# Antibody Fv design against a Parvarchaeum MIP18 family-like domain-containing protein

Target, a MIP18 family-like domain-containing protein from Parvarchaeum: MEIKVKEEDVIKGLKQCYDPEIPANIYDLGLVYKIEINGTEVNIVMTLTSPFCPVTDYLVEDIRGKVMDFSGATKVNIDITFDPPWTKDNMTDEARAELGI

Starting Fv, with heavy chain (HC) and light chain (LC) each numbered sequentially: VH: EVQLQESGPSLVKPSQTLSLTCSVTGDSVSNNLWSWIRKFPGNKLEYMGYISPRGTTLYHPSLKSRISITRDTSKNQHYLQLSSVTTEDTATYYCANIPEFYWGEGTLVTVSA VL: DIVLTQSPATLSVTPGDSVSLSCRASQSVHTDLHWYQQKSHESPRLLIKYASTLQSGIPSRFSGSGSGTDFTLSINSVETEDFGMYFCQQFTFLGATFGGGTKLEIK

The predicted pose of the binder on its target:
């Protein structure tokens, strides 16, 4: 049978990716706006904590690799947007607790 | 089925520039972080740096003044240049893509007068 | 700069023994810690990625555990083909580093 990509496994992969400035994973930071799964292809709409992040290329490739590894996706497309802009209010309670805020 | 192959001279004289090519099949050099790593005599591994899909580079601080990683997307190759080599640069050089963990076979480069 | 310290430097065992290899990071790398095997005259072979995920094609006698700063590679019932060097490696936005290696050798 064909491998089916599950959103929960995509999220597992996203939780392995950390923001370079804030020591919390990108999913719990609220940086991921949309996950769309089409067969084995995953499309992710997300933002960054800053539009001028100097390691954006590292982060995008880290996300792609981990989502593929944890979910079995054969293609991962990442669309970076700043609309709406990210704020600290986007964080989950887990992220706030981990950061001590 | 990504395959990487290093090529270049096996002997370089001190003070010259070491130049190596990594040829990639099964993926595009525009799609990943393409890295160079070397193994010294005595089995110590050193990460040298990468070039990103947008052409941005990151280099090991100890090599920053001497290293250049570039690419040619039409040939699907990326390149290492290390200037002003000494005998301490003798090593086996590997190209790799770290997020997907593919490695080339490696090429031994000896720096000797 | 993130330093990875591997211990022991050498581990002498007989086939059939079970062993654990240690890697300690100088600061948290979360789960971005990977394990490689390297035999003489070969390229490094990835065994475990992201601390605990077994790479496709690697025997199930290999396993990894840990997060943050303390990581372990375990080999259940060492086989003769397992002798060689083992390296841990981290790769984060700060770049990559490798541990100094553990040599697994026949007693």
């Amino acid at each position: 049978m064909e491998i089916k990509v599950k959103e929960e496994d995509v999220i597992k992969g996203l939780k392995q990716c950390y923001d370079p400035e804030i020591p919390a994973n990108i999913y719990d930071l609220g940086l991921v706006y949309k996950i769309e799964i089409n067969g084995t292809e995953v499309n992710i709409v997300m933002t960054l904590t800053s539009p001028f992040c100097p390691v954006t290329d590292y982060l995008v490739e880290d996300i792609r690799g981990k989502v593929m590894d944890f979910s079995g996706a054969t293609k991962v497309n990442i669309d970076i947007t700043f609309d709406p802009p990210w704020t600290k209010d986007n964080m989950t309670d887990e992220a706030r607790a981990e950061l001590g805020i | 089925e990504v395959q990487l192959q290093e090529s270049g001279p096996s002997l370089v004289k001190p003070s010259q520039t070491l130049s190596l090519t990594c040829s990639v099949t099964g993926d595009s050099v525009s799609n990943n972080l393409w890295s160079w790593i070397r193994k010294f005599p005595g089995n110590k591994l050193e990460y040298m740096g990468y070039i990103s899909p947008r052409g941005t580079t990151l280099y090991h601080p100890s090599l920053k003044s001497r290293i250049s990683i570039t690419r040619d997307t039409s040939k699907n190759q990326h390149y290492l240049q290390l200037s002003s080599v000494t005998t301490e640069d003798t090593a086996t050089y590997y190209c790799a893509n770290i997020p997907e963990f593919y490695w080339g076979e490696g090429t031994l480069v000896t720096v000797s007068a | 700069d993130i330093v990875l310290t591997q211990s022991p430097a050498t581990l002498s065992v007989t086939p059939g023994d079970s062993v654990s290899l240690s890697c300690r990071a100088s600061q948290s790398v979360h789960t971005d810690l990977h394990w490689y095997q390297q035999k003489s005259h070969e390229s490094p072979r990835l065994l475990i990625k992201y601390a605990s995920t077994l790479q496709s094609g690697i025997p199930s006698r290999f396993s990894g555990s840990g997060s943050g700063t303390d990581f372990t590679l375990s080999i259940n019932s060492v086989e003769t083909e397992d002798f060689g060097m083992y390296f841990c490696q981290q790769f984060t936005f700060l770049g990559a580093t490798f541990g100094g290696g553990t040599k697994l050798e026949i007693k």

All structures and binding outcomes here come from computational prediction, not from measurement.

## Round 1: LC T31S and LC A51G

LC T31, in CDR-L1, hydrogen-bonds to target Q16, while LC A51, in CDR-L2, has no lasting contact. With both changes, the design is predicted to bind better and becomes the running best. S31 keeps the hydrogen bond and G51 stays clear of the target, so the contacts do not explain the gain.

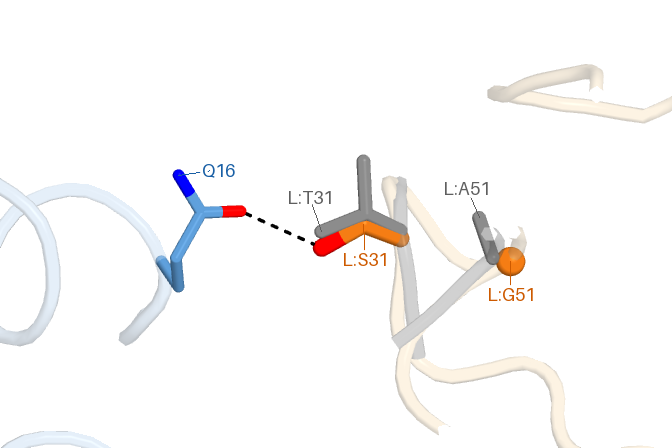
LC T31S and LC A51G with target Q16; old side chains are gray, new ones orange and target residues blue. In every panel, a dashed line is a polar contact in that particular model; some don't hold up in repeat predictions, and the text doesn't count them.

## Round 2: HC L33N and LC F93L

HC L33, in CDR-H1, rests against target Y58 and E61, and LC F93, in CDR-L3, against target P20, V55 and Y58. Computed binding drops sharply, and the pair is discarded. The model cannot place the binder reliably. Losing nonpolar surface on both sides of target Y58 is a plausible cause.

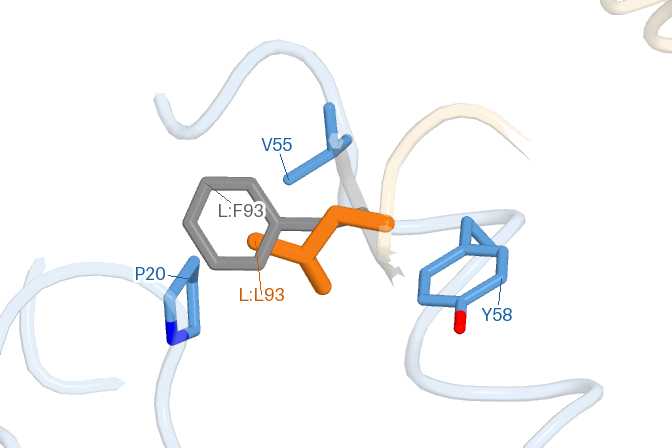
LC F93L with target P20, V55 and Y58.

## Round 3: LC H30K

LC H30, in CDR-L1, lies against target Y18. The lysine version comes out behind in the prediction and is set aside. K30 still reaches Y18, but the LC S31 hydrogen bond to target Q16 disappears. A flat ring may suit the tyrosine better than a flexible chain does.

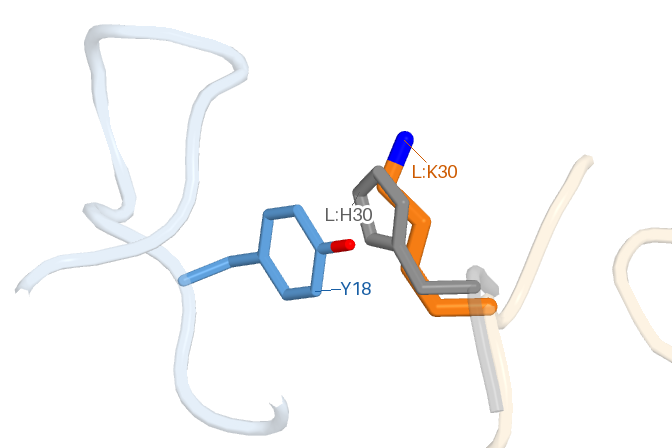
LC H30K with target Y18.

## Round 4: LC F91Y

LC F91, in CDR-L3, presses against target Y58 and shares a backbone hydrogen bond with it. Computed binding goes down, so phenylalanine stays. Y91 still touches Y58 but loses the hydrogen bond, perhaps because the added hydroxyl nudges the loop in this setting.

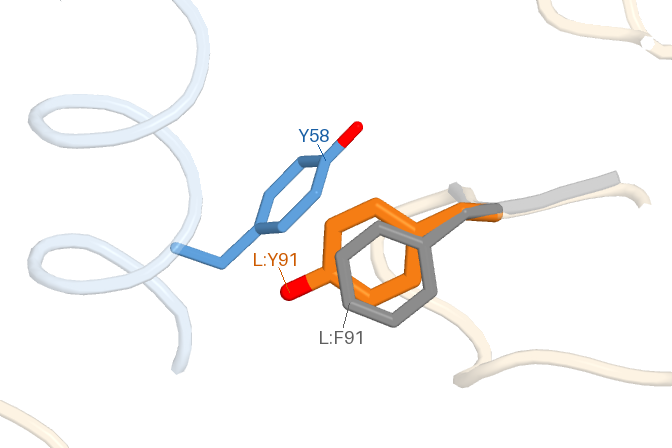
LC F91Y with target Y58.

## Round 5: HC R54L and LC S31K

HC R54, in CDR-H2, forms a salt bridge with target D57, and LC S31 hydrogen-bonds to target Q16. The pair is predicted to bind much worse and is dropped. No trustworthy complex emerges. Leucine cannot pair with the D57 carboxylate, which may matter, though the lysine could also contribute.

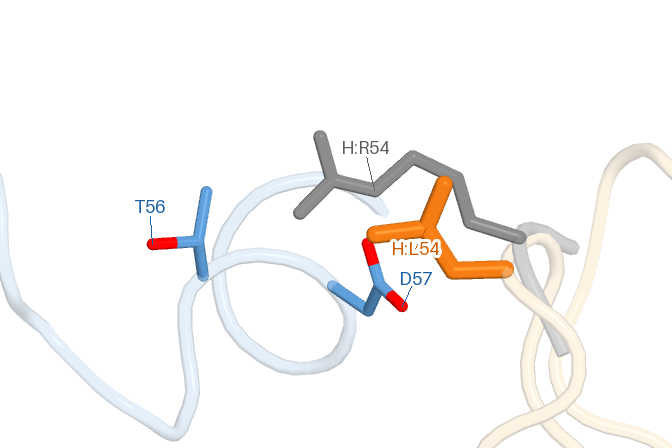
HC R54L with target T56 and D57.

## Round 6: HC E100R

HC E100, in CDR-H3, makes no consistent contact with the target. Computed binding goes up, and this design takes over as the running best. R100 lies along target G65 and M68, hydrogen-bonds to the G65 backbone and forms a salt bridge with target D69. Reversing the charge beside an acidic helix likely drives the gain, outweighing the loss of the LC S31 bond to target Q16.

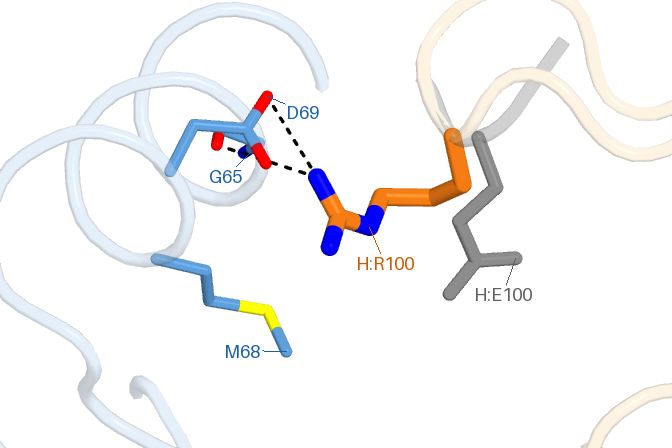
HC E100R with target G65, M68 and D69.

## Round 7: HC L33Y and LC F93L

HC L33 touches target Y58 and E61, and LC F93 covers target P20, V55 and Y58. Predicted binding is about level, and neither change is kept. Y33 gives up E61 and L93 gives up P20. HC S52 and P53 lose target D57, while LC S31 regains target Q16. Since L93 is tolerated here, asparagine is the likelier culprit in round 2, although the background also differs.

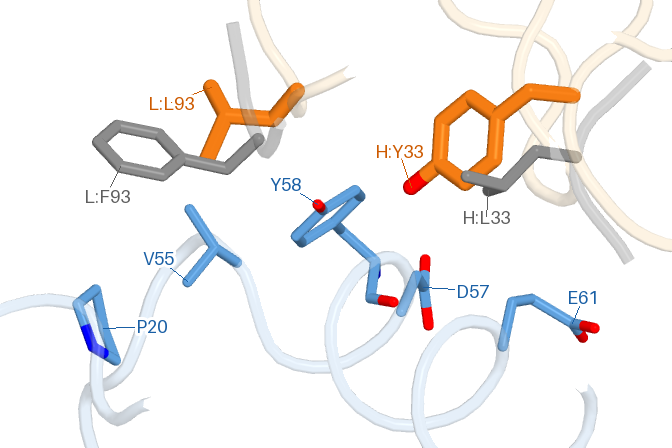
LC F93L and HC L33Y with target P20, V55, D57, Y58 and E61.

## Round 8: LC T92K

LC T92, in CDR-L3, only grazes target Y58. The prediction hardly moves, so the running best stands. K92 is just as peripheral and finds no acidic partner, and a backbone hydrogen bond between HC R54 and target D57 is lost.

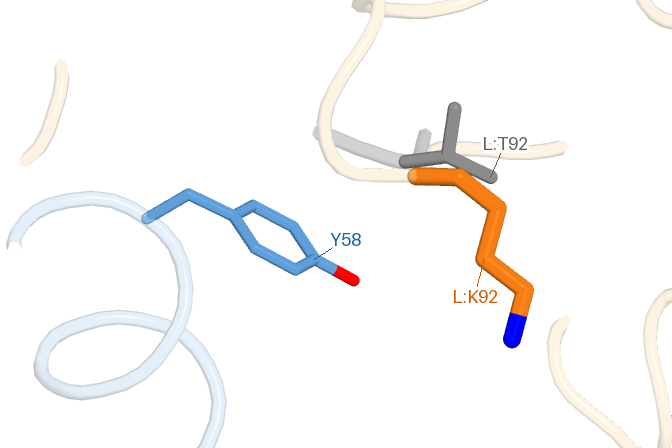
LC T92K with target Y58.

## Round 9: LC T92I

The same threonine, at the edge of target Y58, now becomes isoleucine. This design falls far behind in the prediction and is dropped. I92 meets target Y18, and LC F93 loses its packing against target V55 and Y58. New backbone hydrogen bonds to Y58 from LC F91 and F93, and a contact from HC Y50, do not compensate. Displacement of the F93 ring may be the cost.

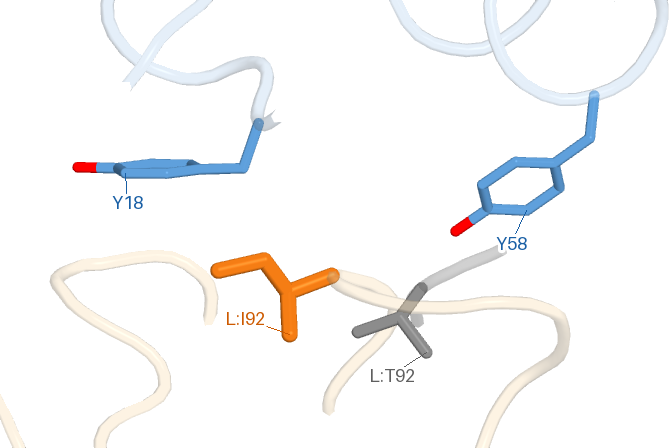
LC T92I with target Y18 and Y58, the old binder overlaid on the new pose.

## Round 10: HC S52R and HC P53W

In CDR-H2, HC S52 hydrogen-bonds to target D57, and HC P53 sits against target D57 and E61. Computed binding falls steeply, and both original residues stay. The binder's position becomes uncertain. These bulky side chains probably crowd a loop that lies close to the helix, even though arginine's charge suits D57.

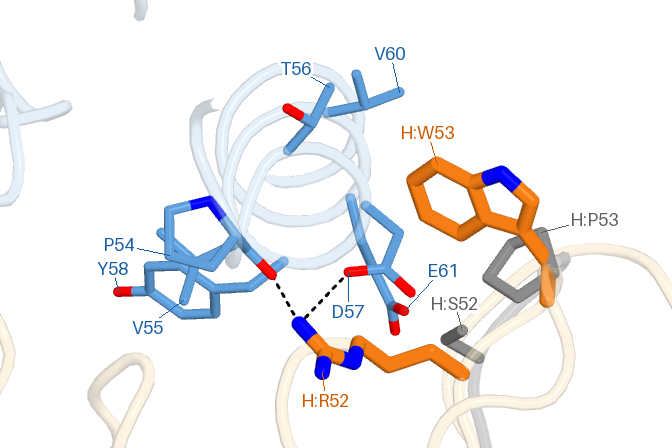
HC S52R and HC P53W with target residues including D57, Y58 and E61.

## Round 11: HC Y50F and LC Y50P

HC Y50, in CDR-H2, brushes target Y58. LC Y50, in CDR-L2, spreads over target K66, D69 and F70 and hydrogen-bonds to D69. The design is predicted to bind far worse and is not kept. HC F50 settles against Y58, but LC P50 touches only target Q16, and HC R100 loses its bond to target G65. Removing the LC ring is the likelier cause, though this pair cannot establish that.

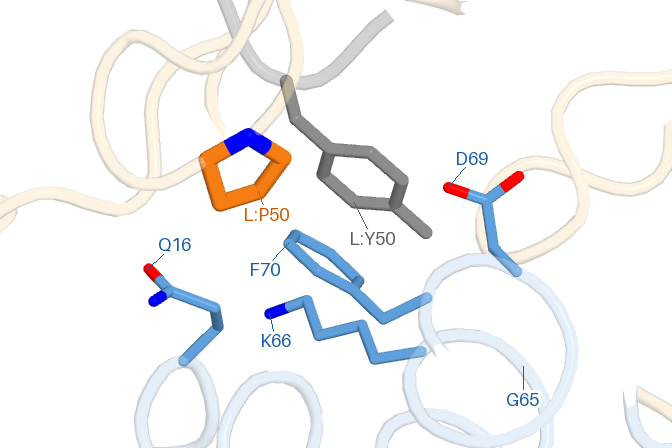
LC Y50P with target Q16, G65, K66, D69 and F70.

## Round 12: LC Y50K

This time LC Y50, with its hold on target K66, D69 and F70, changes alone. Computed binding goes down heavily, so tyrosine remains. K50 touches K66 and forms a salt bridge with D69 but leaves F70. HC R100 also loses target G65, and HC L33 loses target E61. A charge pair apparently cannot replace the ring's broad packing.

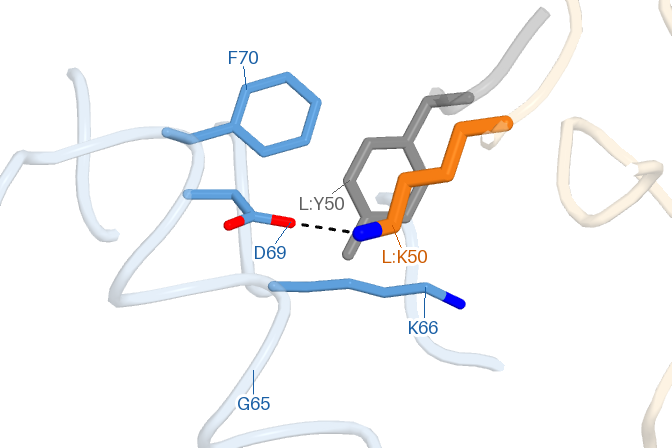
LC Y50K with target G65, K66, D69 and F70.

## Round 13: LC F93W

LC F93 sits on the nonpolar patch of target P20, V55 and Y58. Tryptophan comes out roughly even in the prediction and is not adopted. W93 touches the same residues, suggesting that the site has room for a larger ring but does not reward it.

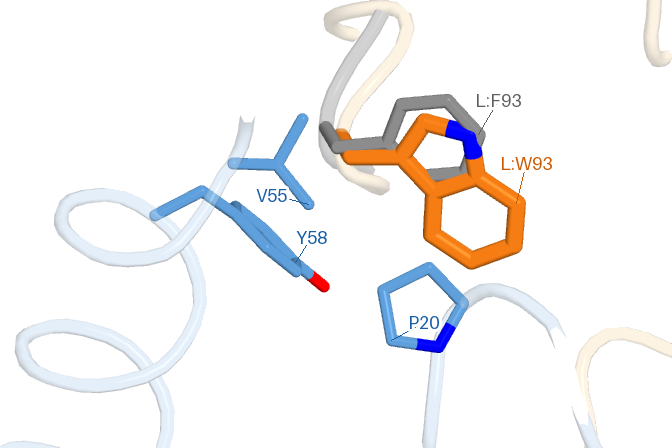
LC F93W with target P20, V55 and Y58.

## Round 14: LC Y50D and LC F93L

LC Y50 contacts target K66, D69 and F70, while LC F93 contacts target P20, V55 and Y58. Predicted binding is much worse, and the pair is rejected. The model finds no dependable arrangement. Given the tolerance of L93 in round 7, suspicion falls on D50, which removes the ring and would put a negative charge near target D69.

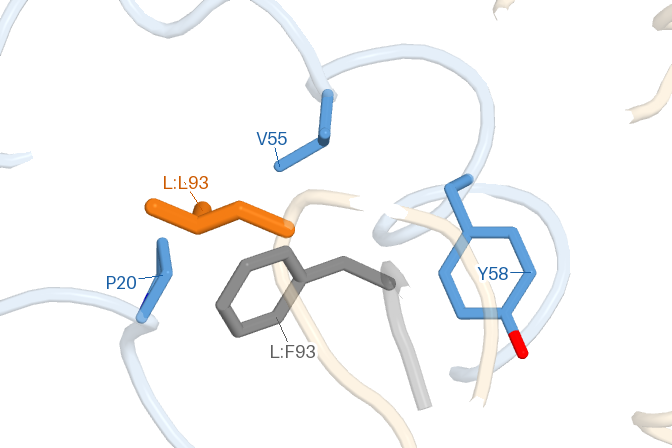
LC F93L with target P20, V55 and Y58.

## Round 15: HC P99F and LC T92L

HC P99, in CDR-H3, has no persistent target contact, and LC T92 skims target Y58. The pair comes out ahead in the prediction and becomes the running best. F99 nestles against target Y58, E61 and D62, while L92 stays peripheral. Backbone hydrogen bonds appear between HC N31 and target R64 and between LC F91 and Y58. HC T56 gains a bond to target D57 as HC P53 and R54 loosen there. The new ring plausibly fills unused space, but neither change is tested alone.

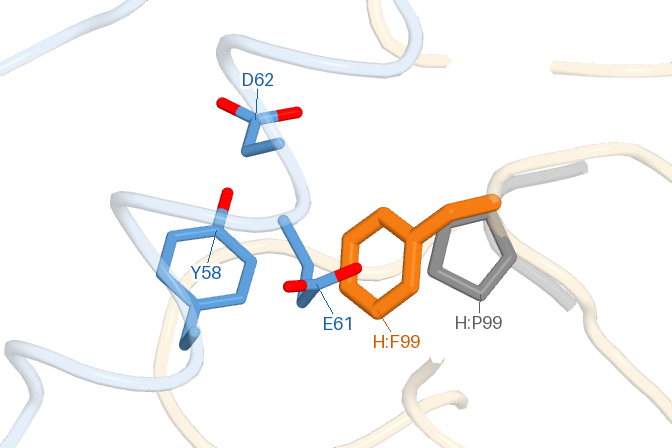
HC P99F with target Y58, E61 and D62.

## Round 16: HC N32R and HC P53S

HC N32, in CDR-H1, lightly touches target E61 and R64, and HC P53 rests on E61. Computed binding is essentially unchanged, and the running best stays. R32 ends up near the like charge of R64, S53 loses steady contact, and the HC N31 bond to R64 goes. The contacts do not explain why this costs so little.

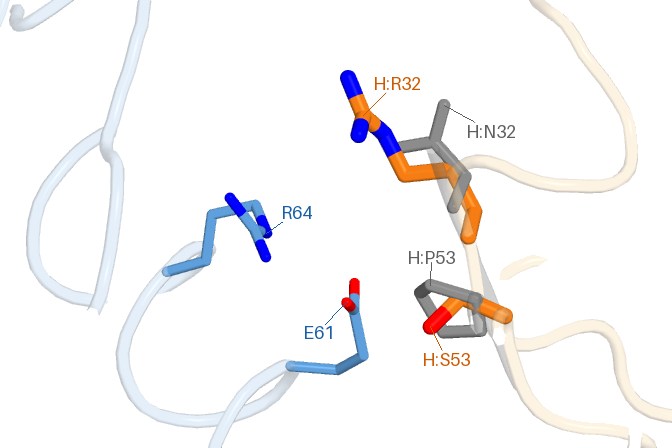
HC N32R and HC P53S with target E61 and R64.

## Round 17: LC D32N and LC F91Y

LC D32, in CDR-L1, forms a salt bridge with target K66 but sits near the like-charged target D62. LC F91 lies against and hydrogen-bonds to target Y58. The prediction is about a tie, so neither change carries forward. N32 hydrogen-bonds to K66 and the target Q16 backbone, perhaps trading the salt bridge for less repulsion. Y91 shifts its packing to K66 and, unlike in round 4, keeps the Y58 bond. HC N31 loses its bond to target R64.

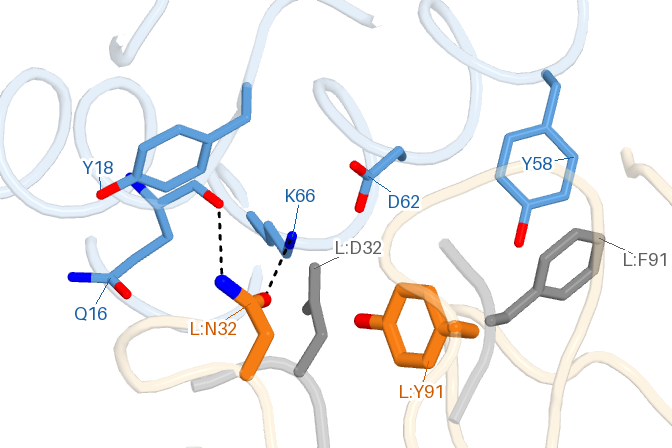
LC D32N and LC F91Y with target Q16, Y18, Y58, D62 and K66.

## Round 18: LC H30G

LC H30 leans on target Y18. With glycine, the design is predicted to bind worse, so histidine stays. G30 scarcely reaches Y18, and a new contact between LC F91 and target K66 does not make up for it. As with lysine, losing the ring is the likely reason.

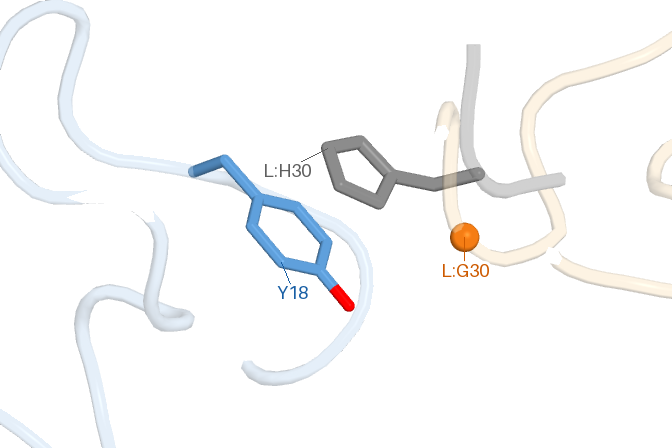
LC H30G with target Y18.

## The final design

The overall best, from round 15, carries HC P99F and E100R with LC T31S, A51G and T92L. It is predicted to bind far better than the start, with a confidently modelled interface.

Final sequence: VH: EVQLQESGPSLVKPSQTLSLTCSVTGDSVSNNLWSWIRKFPGNKLEYMGYISPRGTTLYHPSLKSRISITRDTSKNQHYLQLSSVTTEDTATYYCANIFRFYWGEGTLVTVSA VL: DIVLTQSPATLSVTPGDSVSLSCRASQSVHSDLHWYQQKSHESPRLLIKYGSTLQSGIPSRFSGSGSGTDFTLSINSVETEDFGMYFCQQFLFLGATFGGGTKLEIK

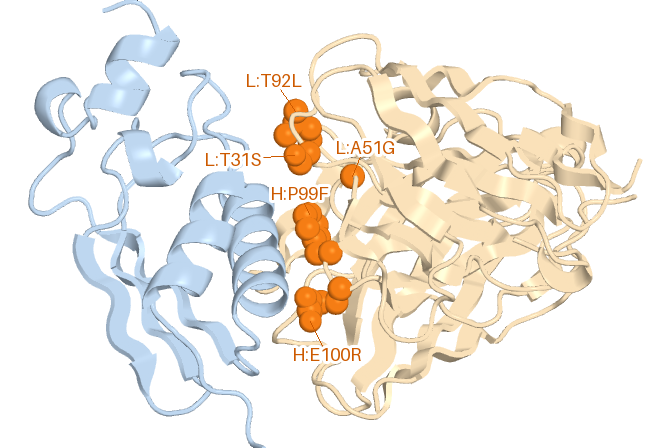
The final complex, with the target pale blue, the binder pale orange and side chains that differ from the start as orange spheres.

## What this target wants

The predictions favor aromatic packing along the target helix from D57 to F70, supported by well-placed positive charges. The clearest requirements are tyrosine at LC 50, covering target K66, D69 and F70, and arginine at HC 100, which joins LC K49 in pairing with D69.

Around target Y58 and E61, they favor phenylalanine at HC 99 (tested only with LC L92), phenylalanine at LC 91 and leucine at HC 33, where tyrosine also seems tolerated. The target's Y18 and P20 loop suits histidine at LC 30 and a sizeable hydrophobic residue at LC 93. Target D57 appears best served by a compact CDR-H2 that keeps HC S52, R54 and T56.

The predictions argue against proline, lysine or aspartate at LC 50, lysine or glycine at LC 30, and isoleucine at LC 92. On evidence from paired changes only, they also disfavor asparagine at HC 33, leucine at HC 54 with lysine at LC 31, and bulk at both HC 52 and 53.